# Designing a minibinder for a bacterial AraC-type domain

The target is a bacterial AraC-type arabinose-binding/dimerisation domain-containing protein, and its site poses a problem of mixed chemistry. The surface is built largely from loops, in which aromatic rings and prolines lie among glutamates and exposed backbone groups. A binder has to cover the nonpolar parts without stranding polar groups away from water.

Target sequence: MKITRIFNQLDGKSEFAELDIALKDGGPIGFLSERFPAGEMIFRETPSDYDFKWHPAPQRQLLFIIKGRCEFMVSSGETRQFGAGDVLLLEDIEGEGHCSKALFNEVRHSIFVTLPDRVVLG

Starting design, a 90-residue minibinder: MSFIEELAEELRELAEDYLKENGKDQLYMEYSSKSLVLMISGYSEELANKIRSIFNKHAKKHGAKAKLEVKKLKPGDGNLMVRAKVEVLN

In silico complex, binder last:
Amino acid sequence: MKITRIFNQLDGKSEFAELDIALKDGGPIGFLSERFPAGEMIFRETPSDYDFKWHPAPQRQLLFIIKGRCEFMVSSGETRQFGAGDVLLLEDIEGEGHCSKALFNEVRHSIFVTLPDRVVLG
Amino acid sequence: MSFIEELAEELRELAEDYLKENGKDQLYMEYSSKSLVLMISGYSEELANKIRSIFNKHAKKHGAKAKLEVKKLKPGDGNLMVRAKVEVLN
């Protein structure tokens, strides 16, 4: 199961990557990942004019986008757009960070789930 | 109000005043009963010390066992930021 990851390279520059969450055969209920400890869950409504310049992620966290469209930019200037059904792992907690902004004047609904420092998803 | 709620309220006031006085506009704050994260554009030792002072005041007032981390950040545009992270201890 593939999700988008933002992380810092050793030089502090941020980068997009693909993270593959391993799934194992769980029989009739389908394929399941391992259980991962999680921190806190945060529901967020983000304004339609949201535009936050260069900043690191506040902590290691998953972002689940429920509604609305946004764009993230990393150190290289590469941008990617995300919307409903997309999952991001934000791990650029140091260094240059990223920019993020709302698209199309849309209010965004999302869920953040924080990750304990030692938890590895992939 | 709880320790975190009173802390968040005063830290938001400090942050908004600092941003206005310094012509900056980036403010991020999230908190729960157990944690708080504040990030704002700009940095000075005076700002960092005010954050520590406000934290210590509210921790003492509520008898809270908590830790604070204050960090200077250098994001991609080279403009400094401060990050304050608070965690309530068991």
């Amino acid at each position: 199961m593939k999700i988008t990851r933002i992380f810092n390279q050793l030089d502090g520059k941020s980068e997009f990557a693909e993270l593959d969450i391993a799934l194992k055969d769980g029989g009739p209920i389908g394929f399941l990942s391992e259980r991962f400890p999680a921190g806190e869950m945060i529901f967020r409504e983000t304004p339609s004019d949201y535009d936050f310049k260069w900043h690191p992620a506040p902590q290691r966290q998953l972002l689940f986008i429920i509604k609305g469209r946004c764009e993230f930019m990393v150190s290289s200037g590469e941008t990617r757009q995300f919307g409903a059904g997309d999952v991001l792992l934000l791990e650029d907690i140091e260094g240059e960070g990223h920019c993020s902004k709302a698209l199309f004047n849309e209010v965004r609904h999302s869920i953040f789930v924080t990750l304990p420092d030692r938890v590895v998803l992939g | 109000m709880s320790f975190i709620e009173e802390l968040a309220e005063e830290l938001r006031e400090l942050a908004e005043d600092y941003l206005k006085e310094n012509g900056k506009d980036q403010l991020y704050m999230e908190y729960s009963s157990k944690s708080l994260v504040l990030m704002i554009s700009g940095y000075s030792e005076e700002l960092a010390n005010k954050i520590r002072s406000i934290f210590n005041k509210h921790a003492k007032k509520h008898g809270a066992k908590a830790k604070l981390e204050v960090k200077k950040l250098k994001p991609g545009d080279g403009n400094l930021m401060v990050r304050a992270k608070v965690e309530v201890l068991n």

All structures and binding effects here come from a model's predictions, and none has been measured. Each trial is compared with the working design, the best one up to that point.

## Strand 3 and the edge of strand 1

Trial 1, L73P, is disfavored by the calculation. The binder's L73, in strand 3, rests against target P56. The proline variant cannot be placed reliably on the target, so its contacts are unknown. Proline lacks a backbone NH and restricts the chain's geometry, so it may distort the strand.

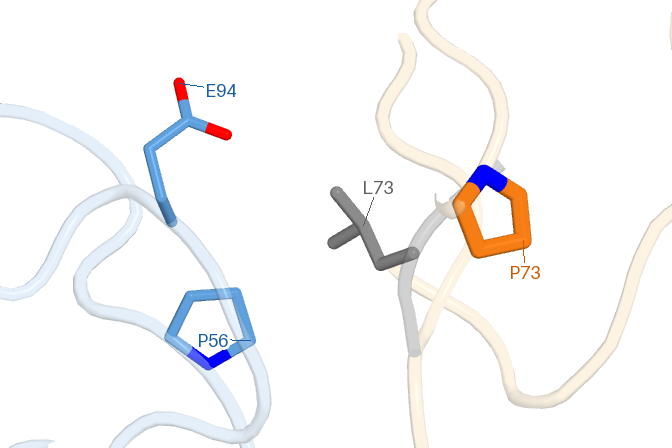
L73P beside target P56 and E94, with the old side chain in gray, the new one in orange and target residues in blue. Only one of the repeated predictions is pictured each time, with dashes for its possible hydrogen bonds; the discussion ignores those that don't recur across predictions.

Trial 2, K71R, scores about level with the working design, and lysine stays. Either side chain reaches from strand 3 to form a salt bridge with target E94, which suggests that the shape of the positive group matters little.

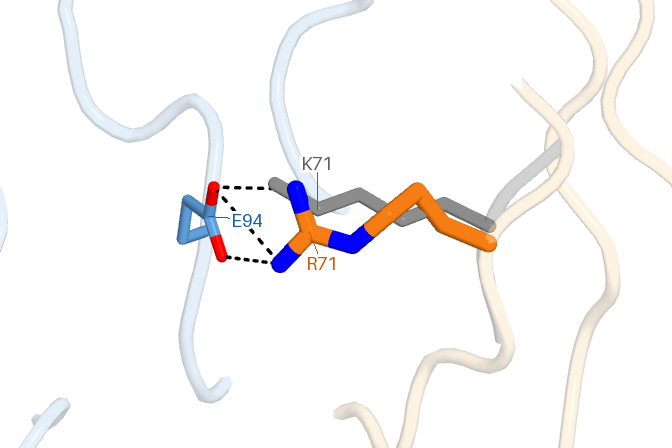
K71R next to target E94.

In trial 3, L27M is predicted to be tolerated, without a gain, and is not kept. Leucine and methionine both only graze target F52 from strand 1, so the interface hardly changes.

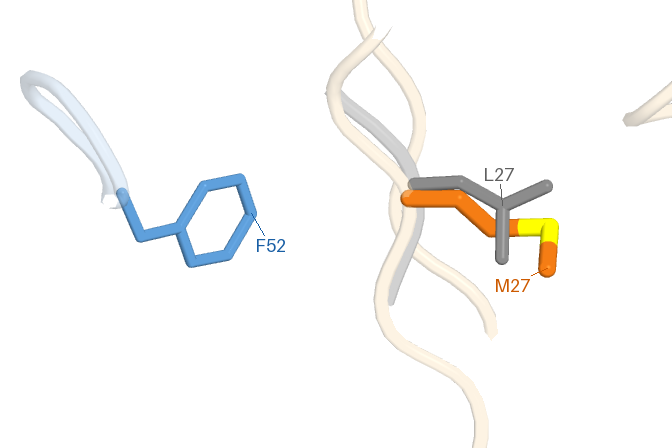
L27M near target F52.

## The loop after strand 3 and the neighboring strands

Trial 4, G76K, is predicted to strengthen binding and enters the working design. Glycine in this binder loop offers only a hydrogen bond between its backbone and that of target E96. Lysine keeps that bond, lies against target W54, S75 and E96, and hydrogen-bonds to the backbone of S75. Its hydrocarbon stem plausibly suits the tryptophan ring, while its charge suits the nearby glutamate. Elsewhere, binder M39 now meets target H55, and binder R83 bonds to the backbone of target A57.

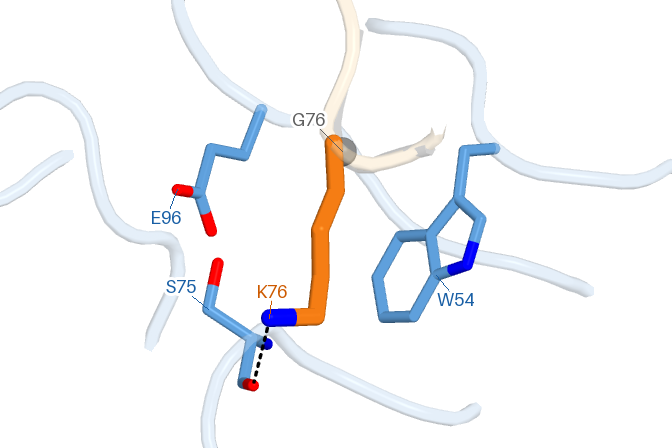
G76K among target W54, S75 and E96.

Y28F, in trial 5, leaves predicted binding about the same, so tyrosine remains. Either ring covers target P58 from strand 1. The hydrogen bond from binder E30 to target Q59 disappears, and neither it nor the tyrosine hydroxyl seems essential in this setting.

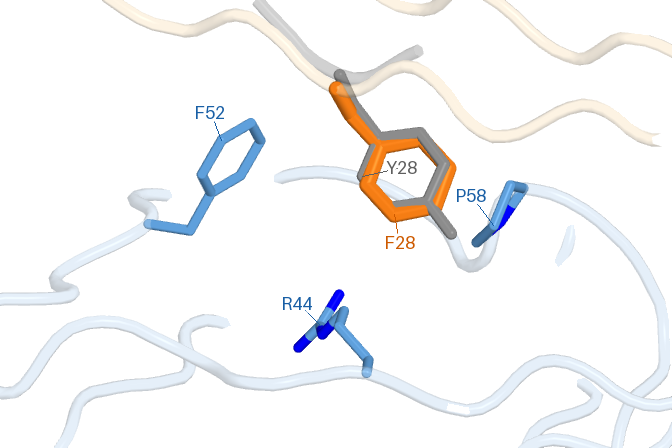
Y28F with target R44, F52 and P58.

Trial 6 repeats K71R, now with K76 in the binder, and is again neutral in the calculation. The salt bridge to target E94 persists, and the substitution is not adopted.

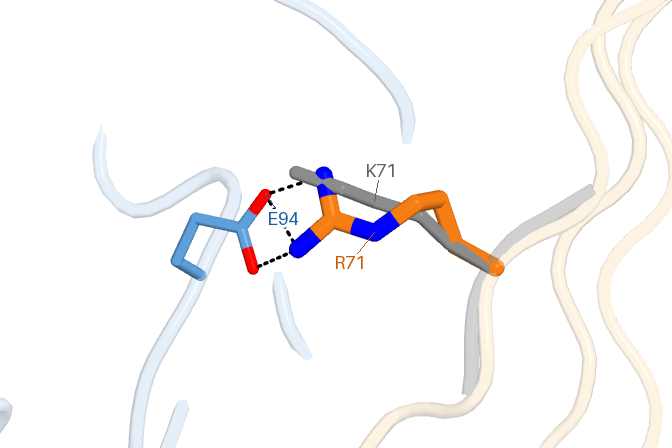
K71R alongside target E94.

In trial 7, K76E is predicted to be severely damaging. Glutamate retains contact with target W54 and E96, including the backbone bond, and even adds a hydrogen bond to W54. However, it loses target S75 and puts a negative charge close to that of E96. The contacts that binder M39 and R83 gained in trial 4 also vanish. Charge repulsion is a likely cause, apparently outweighing the added hydrogen bond.

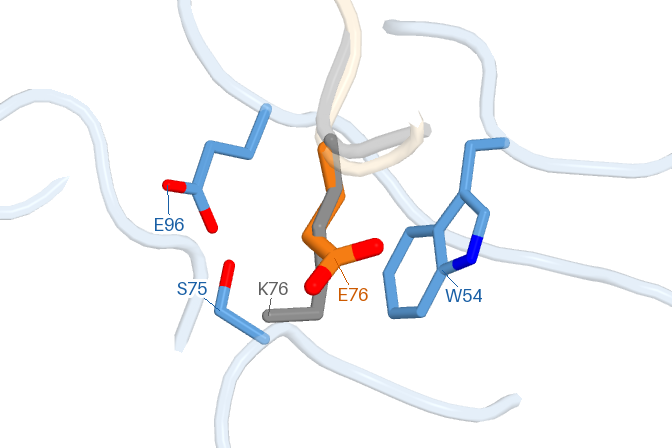
K76E with target W54, S75 and E96.

## Strands 1 and 2 against the target's proline-containing loop

Trial 8, M39Q, is favored by the calculation and carried forward. Methionine in strand 2 lies against target H55 and P58. Glutamine trades that packing for a hydrogen bond to the backbone of target P56, and binder R83 gains one to the backbone of target P58. Although proline rings are nonpolar, their carbonyls accept hydrogen bonds, and supplying a donor seems more useful here than the methionine's packing.

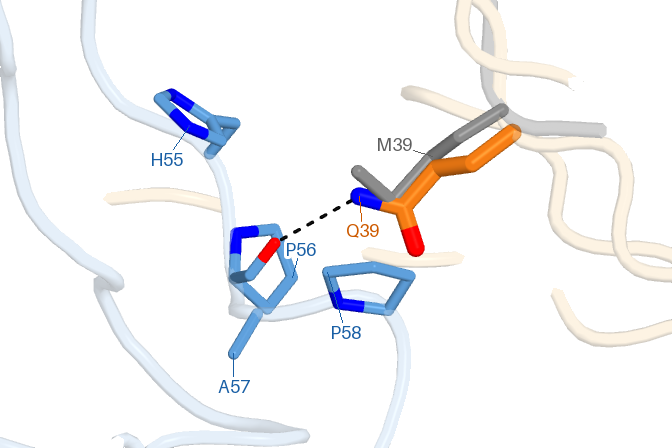
M39Q facing target H55, P56, A57 and P58.

Q39W, in trial 9, scores far below the working design. Tryptophan spreads over target P56, A57 and P58 but gives up the hydrogen bond to P56. Binder R83 loses its bonds to target A57 and P58, and binder E30 parts from target I42. The bulky ring probably crowds a stretch of backbone that polar side chains would otherwise reach.

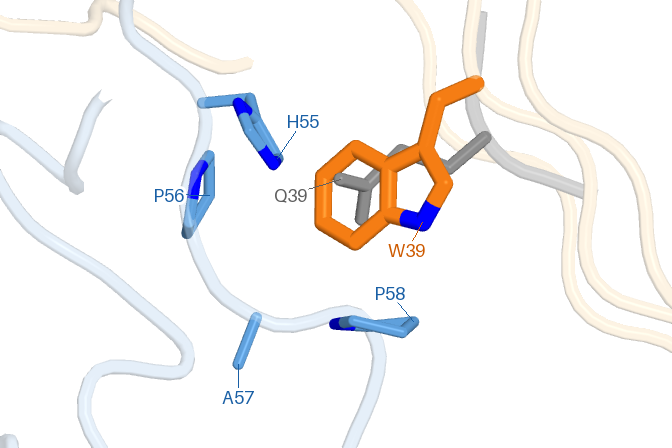
Q39W against target H55, P56, A57 and P58.

With Q26N in trial 10, predicted binding is weaker. Glutamine in strand 1 touches target F52 and hydrogen-bonds to the backbone of target K53. Asparagine keeps only the F52 contact. It carries the same amide on a chain one methylene shorter, so the likely problem is reach.

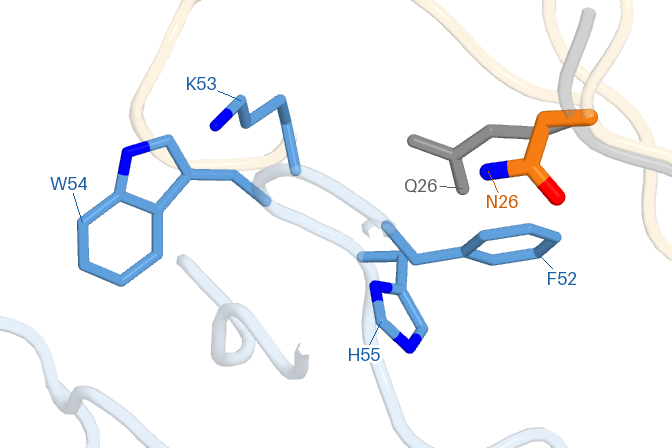
Q26N near target F52, K53, W54 and H55.

Trial 11 combines E30I and D77F, which together score on a par with the working design and are not retained. Isoleucine in strand 1 still contacts target I42 but cannot hydrogen-bond to target Q59, which pairs with binder Y28 instead. In the binder's loop, phenylalanine sits against target W54, as aspartate does. Both substitutions could be neutral, or their effects could cancel.

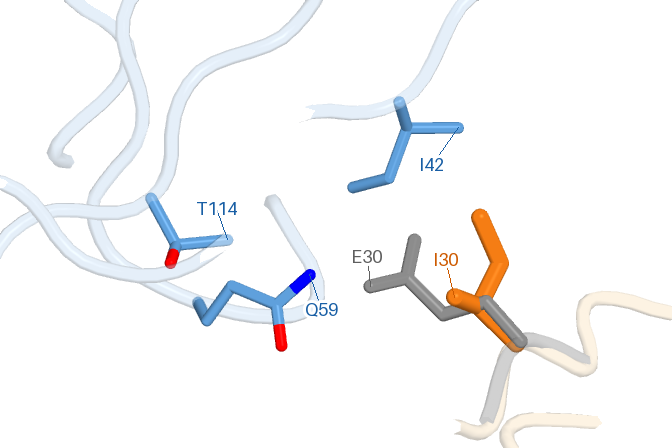
E30I with target I42, Q59 and T114.

## Strand 4 and the loop over the target's tryptophan

Trial 12, R83Y, is predicted to weaken binding. Arginine extends from strand 4 to hydrogen-bond with the backbone of target A57, P58 and I93, while also leaning on P58. Tyrosine preserves only the packing and bond at P58, presumably because a hydroxyl cannot span the carbonyls that a guanidinium group can. The salt bridge from binder K71 to target E94 also goes, as does binder E30's contact with target I42. New packing of binder Q26 on target K53 and binder V37 on target P58 does not compensate.

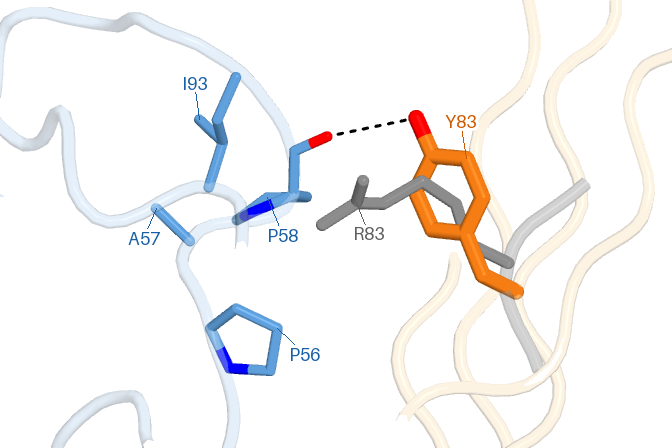
R83Y among target P56, A57, P58 and I93.

R83V, in trial 13, is strongly disfavored by the calculation. The short, nonpolar valine makes no lasting contact with the target. Binder Q26, Y28 and V37 pick up contacts with target K53, F52 and P58, respectively, without rescuing the design. The order of arginine, then tyrosine, then valine suggests that this position depends on reaching the target's backbone with hydrogen-bond donors.

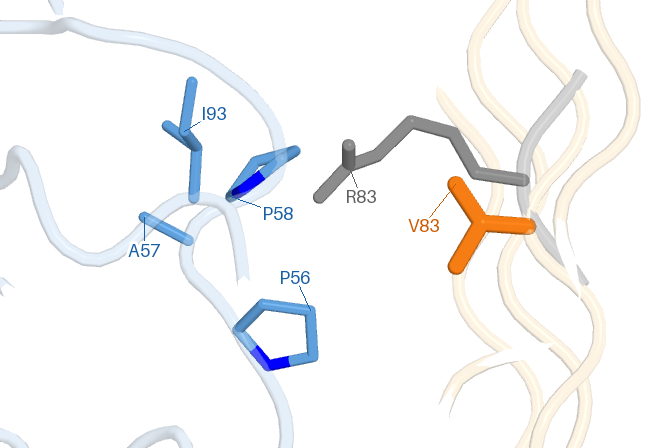
R83V with target P56, A57, P58 and I93.

In trial 14, P75G makes predicted binding much weaker. Proline in the binder's loop rests on target W54, whereas glycine merely brushes target G95 and E96. Binder Q26, E30 and L73 lose their packing on target F52, I42 and P56, respectively. Binder K76 does gain a salt bridge to target E96, and Q26 settles against target K53. Proline probably both covers the tryptophan and stiffens the loop, which would explain why the changes spread so far.

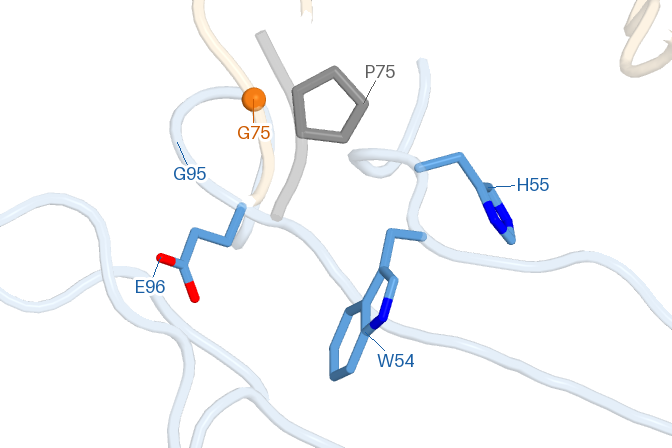
P75G near target W54, H55, G95 and E96.

## The target's strands and the flanking loop contacts

Trial 15 pairs M29Q with S35H and is predicted to be advantageous, so both join the working design. Position 29, in strand 1, has no persistent target contact before or after. At position 35, in strand 2, histidine hydrogen-bonds to target E40 just as serine does. These contacts do not explain the gain, and neither substitution can be credited alone.

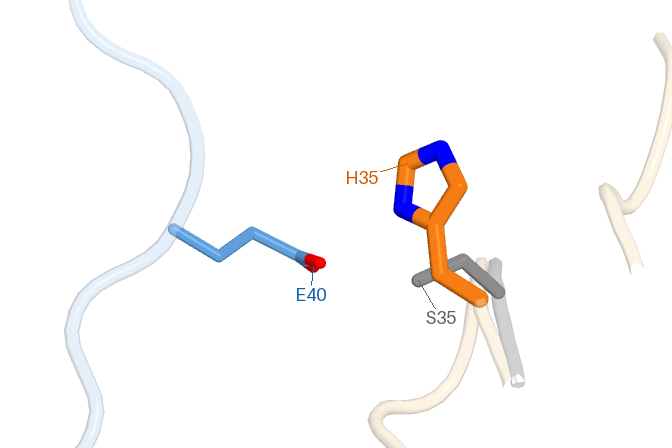
S35H beside target E40.

K76G and K85R, together in trial 16, score below the working design. Glycine keeps the backbone bond to target E96 but gives up the packing on target W54, S75 and E96. In strand 4, binder K85 only skims target P58 and Q59, while arginine hydrogen-bonds to the backbone of P58. Trial 4 points to the loss of K76 as the likely cost, and the separate effect of K85R is unknown.

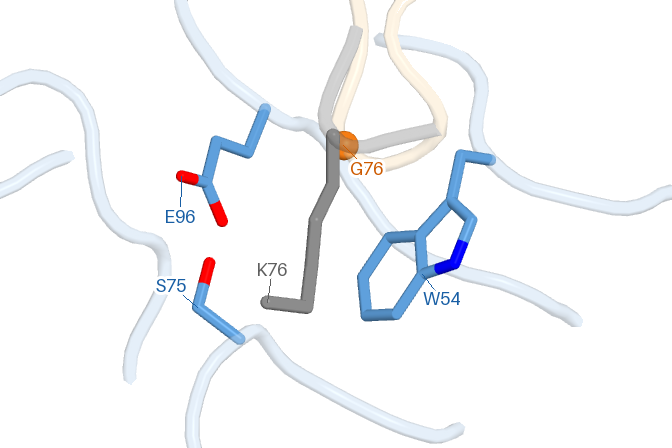
K76G with target W54, S75 and E96.

Trial 17, Y31F with K76G, is also predicted to weaken binding. Neither aromatic residue at position 31, in strand 1, engages the target steadily, and glycine at 76 again leaves only the backbone bond to target E96. The shared substitution supports a role for the lysine side chain, although Y31F is not tested alone.

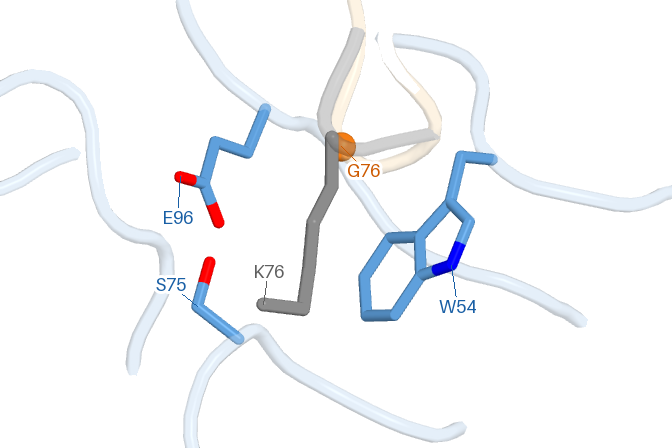
K76G facing target W54, S75 and E96.

In trial 18, E30T scores above the working design and is kept. Threonine maintains the contact with target I42, and binder Y28 takes over the hydrogen bond to target Q59. A small, β-branched residue suits a strand, and removing a negative charge may help against a site bearing several glutamates. Yet isoleucine shares the branching and the lack of charge, and gives the same contacts in trial 11 with no net gain. Threonine's size or polarity may matter, or D77F may have masked a benefit there; the contacts do not settle it.

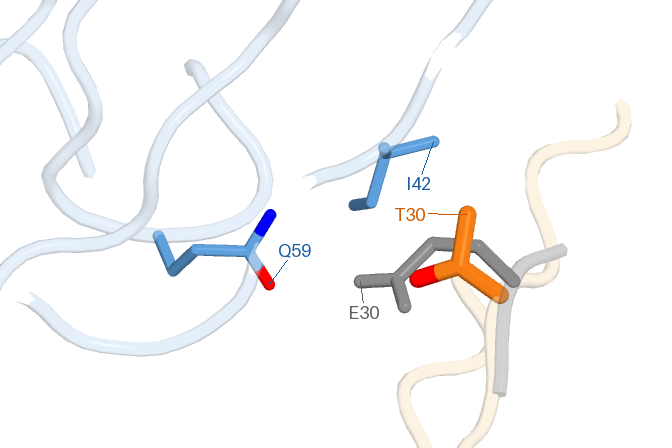
E30T with target I42 and Q59.

## The whole interface

The best design overall carries M29Q, E30T, S35H, M39Q and G76K. It scores far above the starting design, and its interface is modelled with confidence.

Final sequence: MSFIEELAEELRELAEDYLKENGKDQLYQTYSSKHLVLQISGYSEELANKIRSIFNKHAKKHGAKAKLEVKKLKPKDGNLMVRAKVEVLN

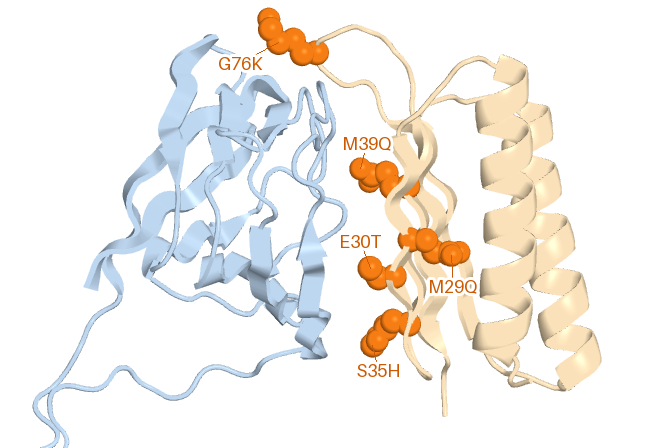
The final complex, with the target in pale blue, the binder in pale orange and side chains that differ from the start as orange spheres.

The predictions favor long hydrogen-bond donors directed at the target's loop backbone: binder Q26 to target K53, binder Q39 to target P56, and binder R83 to target A57, P58 and I93. Around them, binder Y28, L73 and M81 cover target P58, P56 and H55, respectively, and phenylalanine is tolerated at 28 where tested. Near target W54 and E96, the calculation prefers proline at binder position 75 and lysine at 76, while either lysine or arginine at 71 pairs with target E94. On the target's strands, it favors binder T30 against I42 and accommodates hydrogen-bonding side chains at binder positions 32 and 35 against E40, with H35 favored as part of a pair with Q29.

The binder changes that the predictions disfavor are a negative charge or glycine at 76, glycine at 75, proline at 73, a bulky aromatic at 39, a shorter amide at 26, and a side chain at 83 that cannot match arginine's bonds to the target's backbone.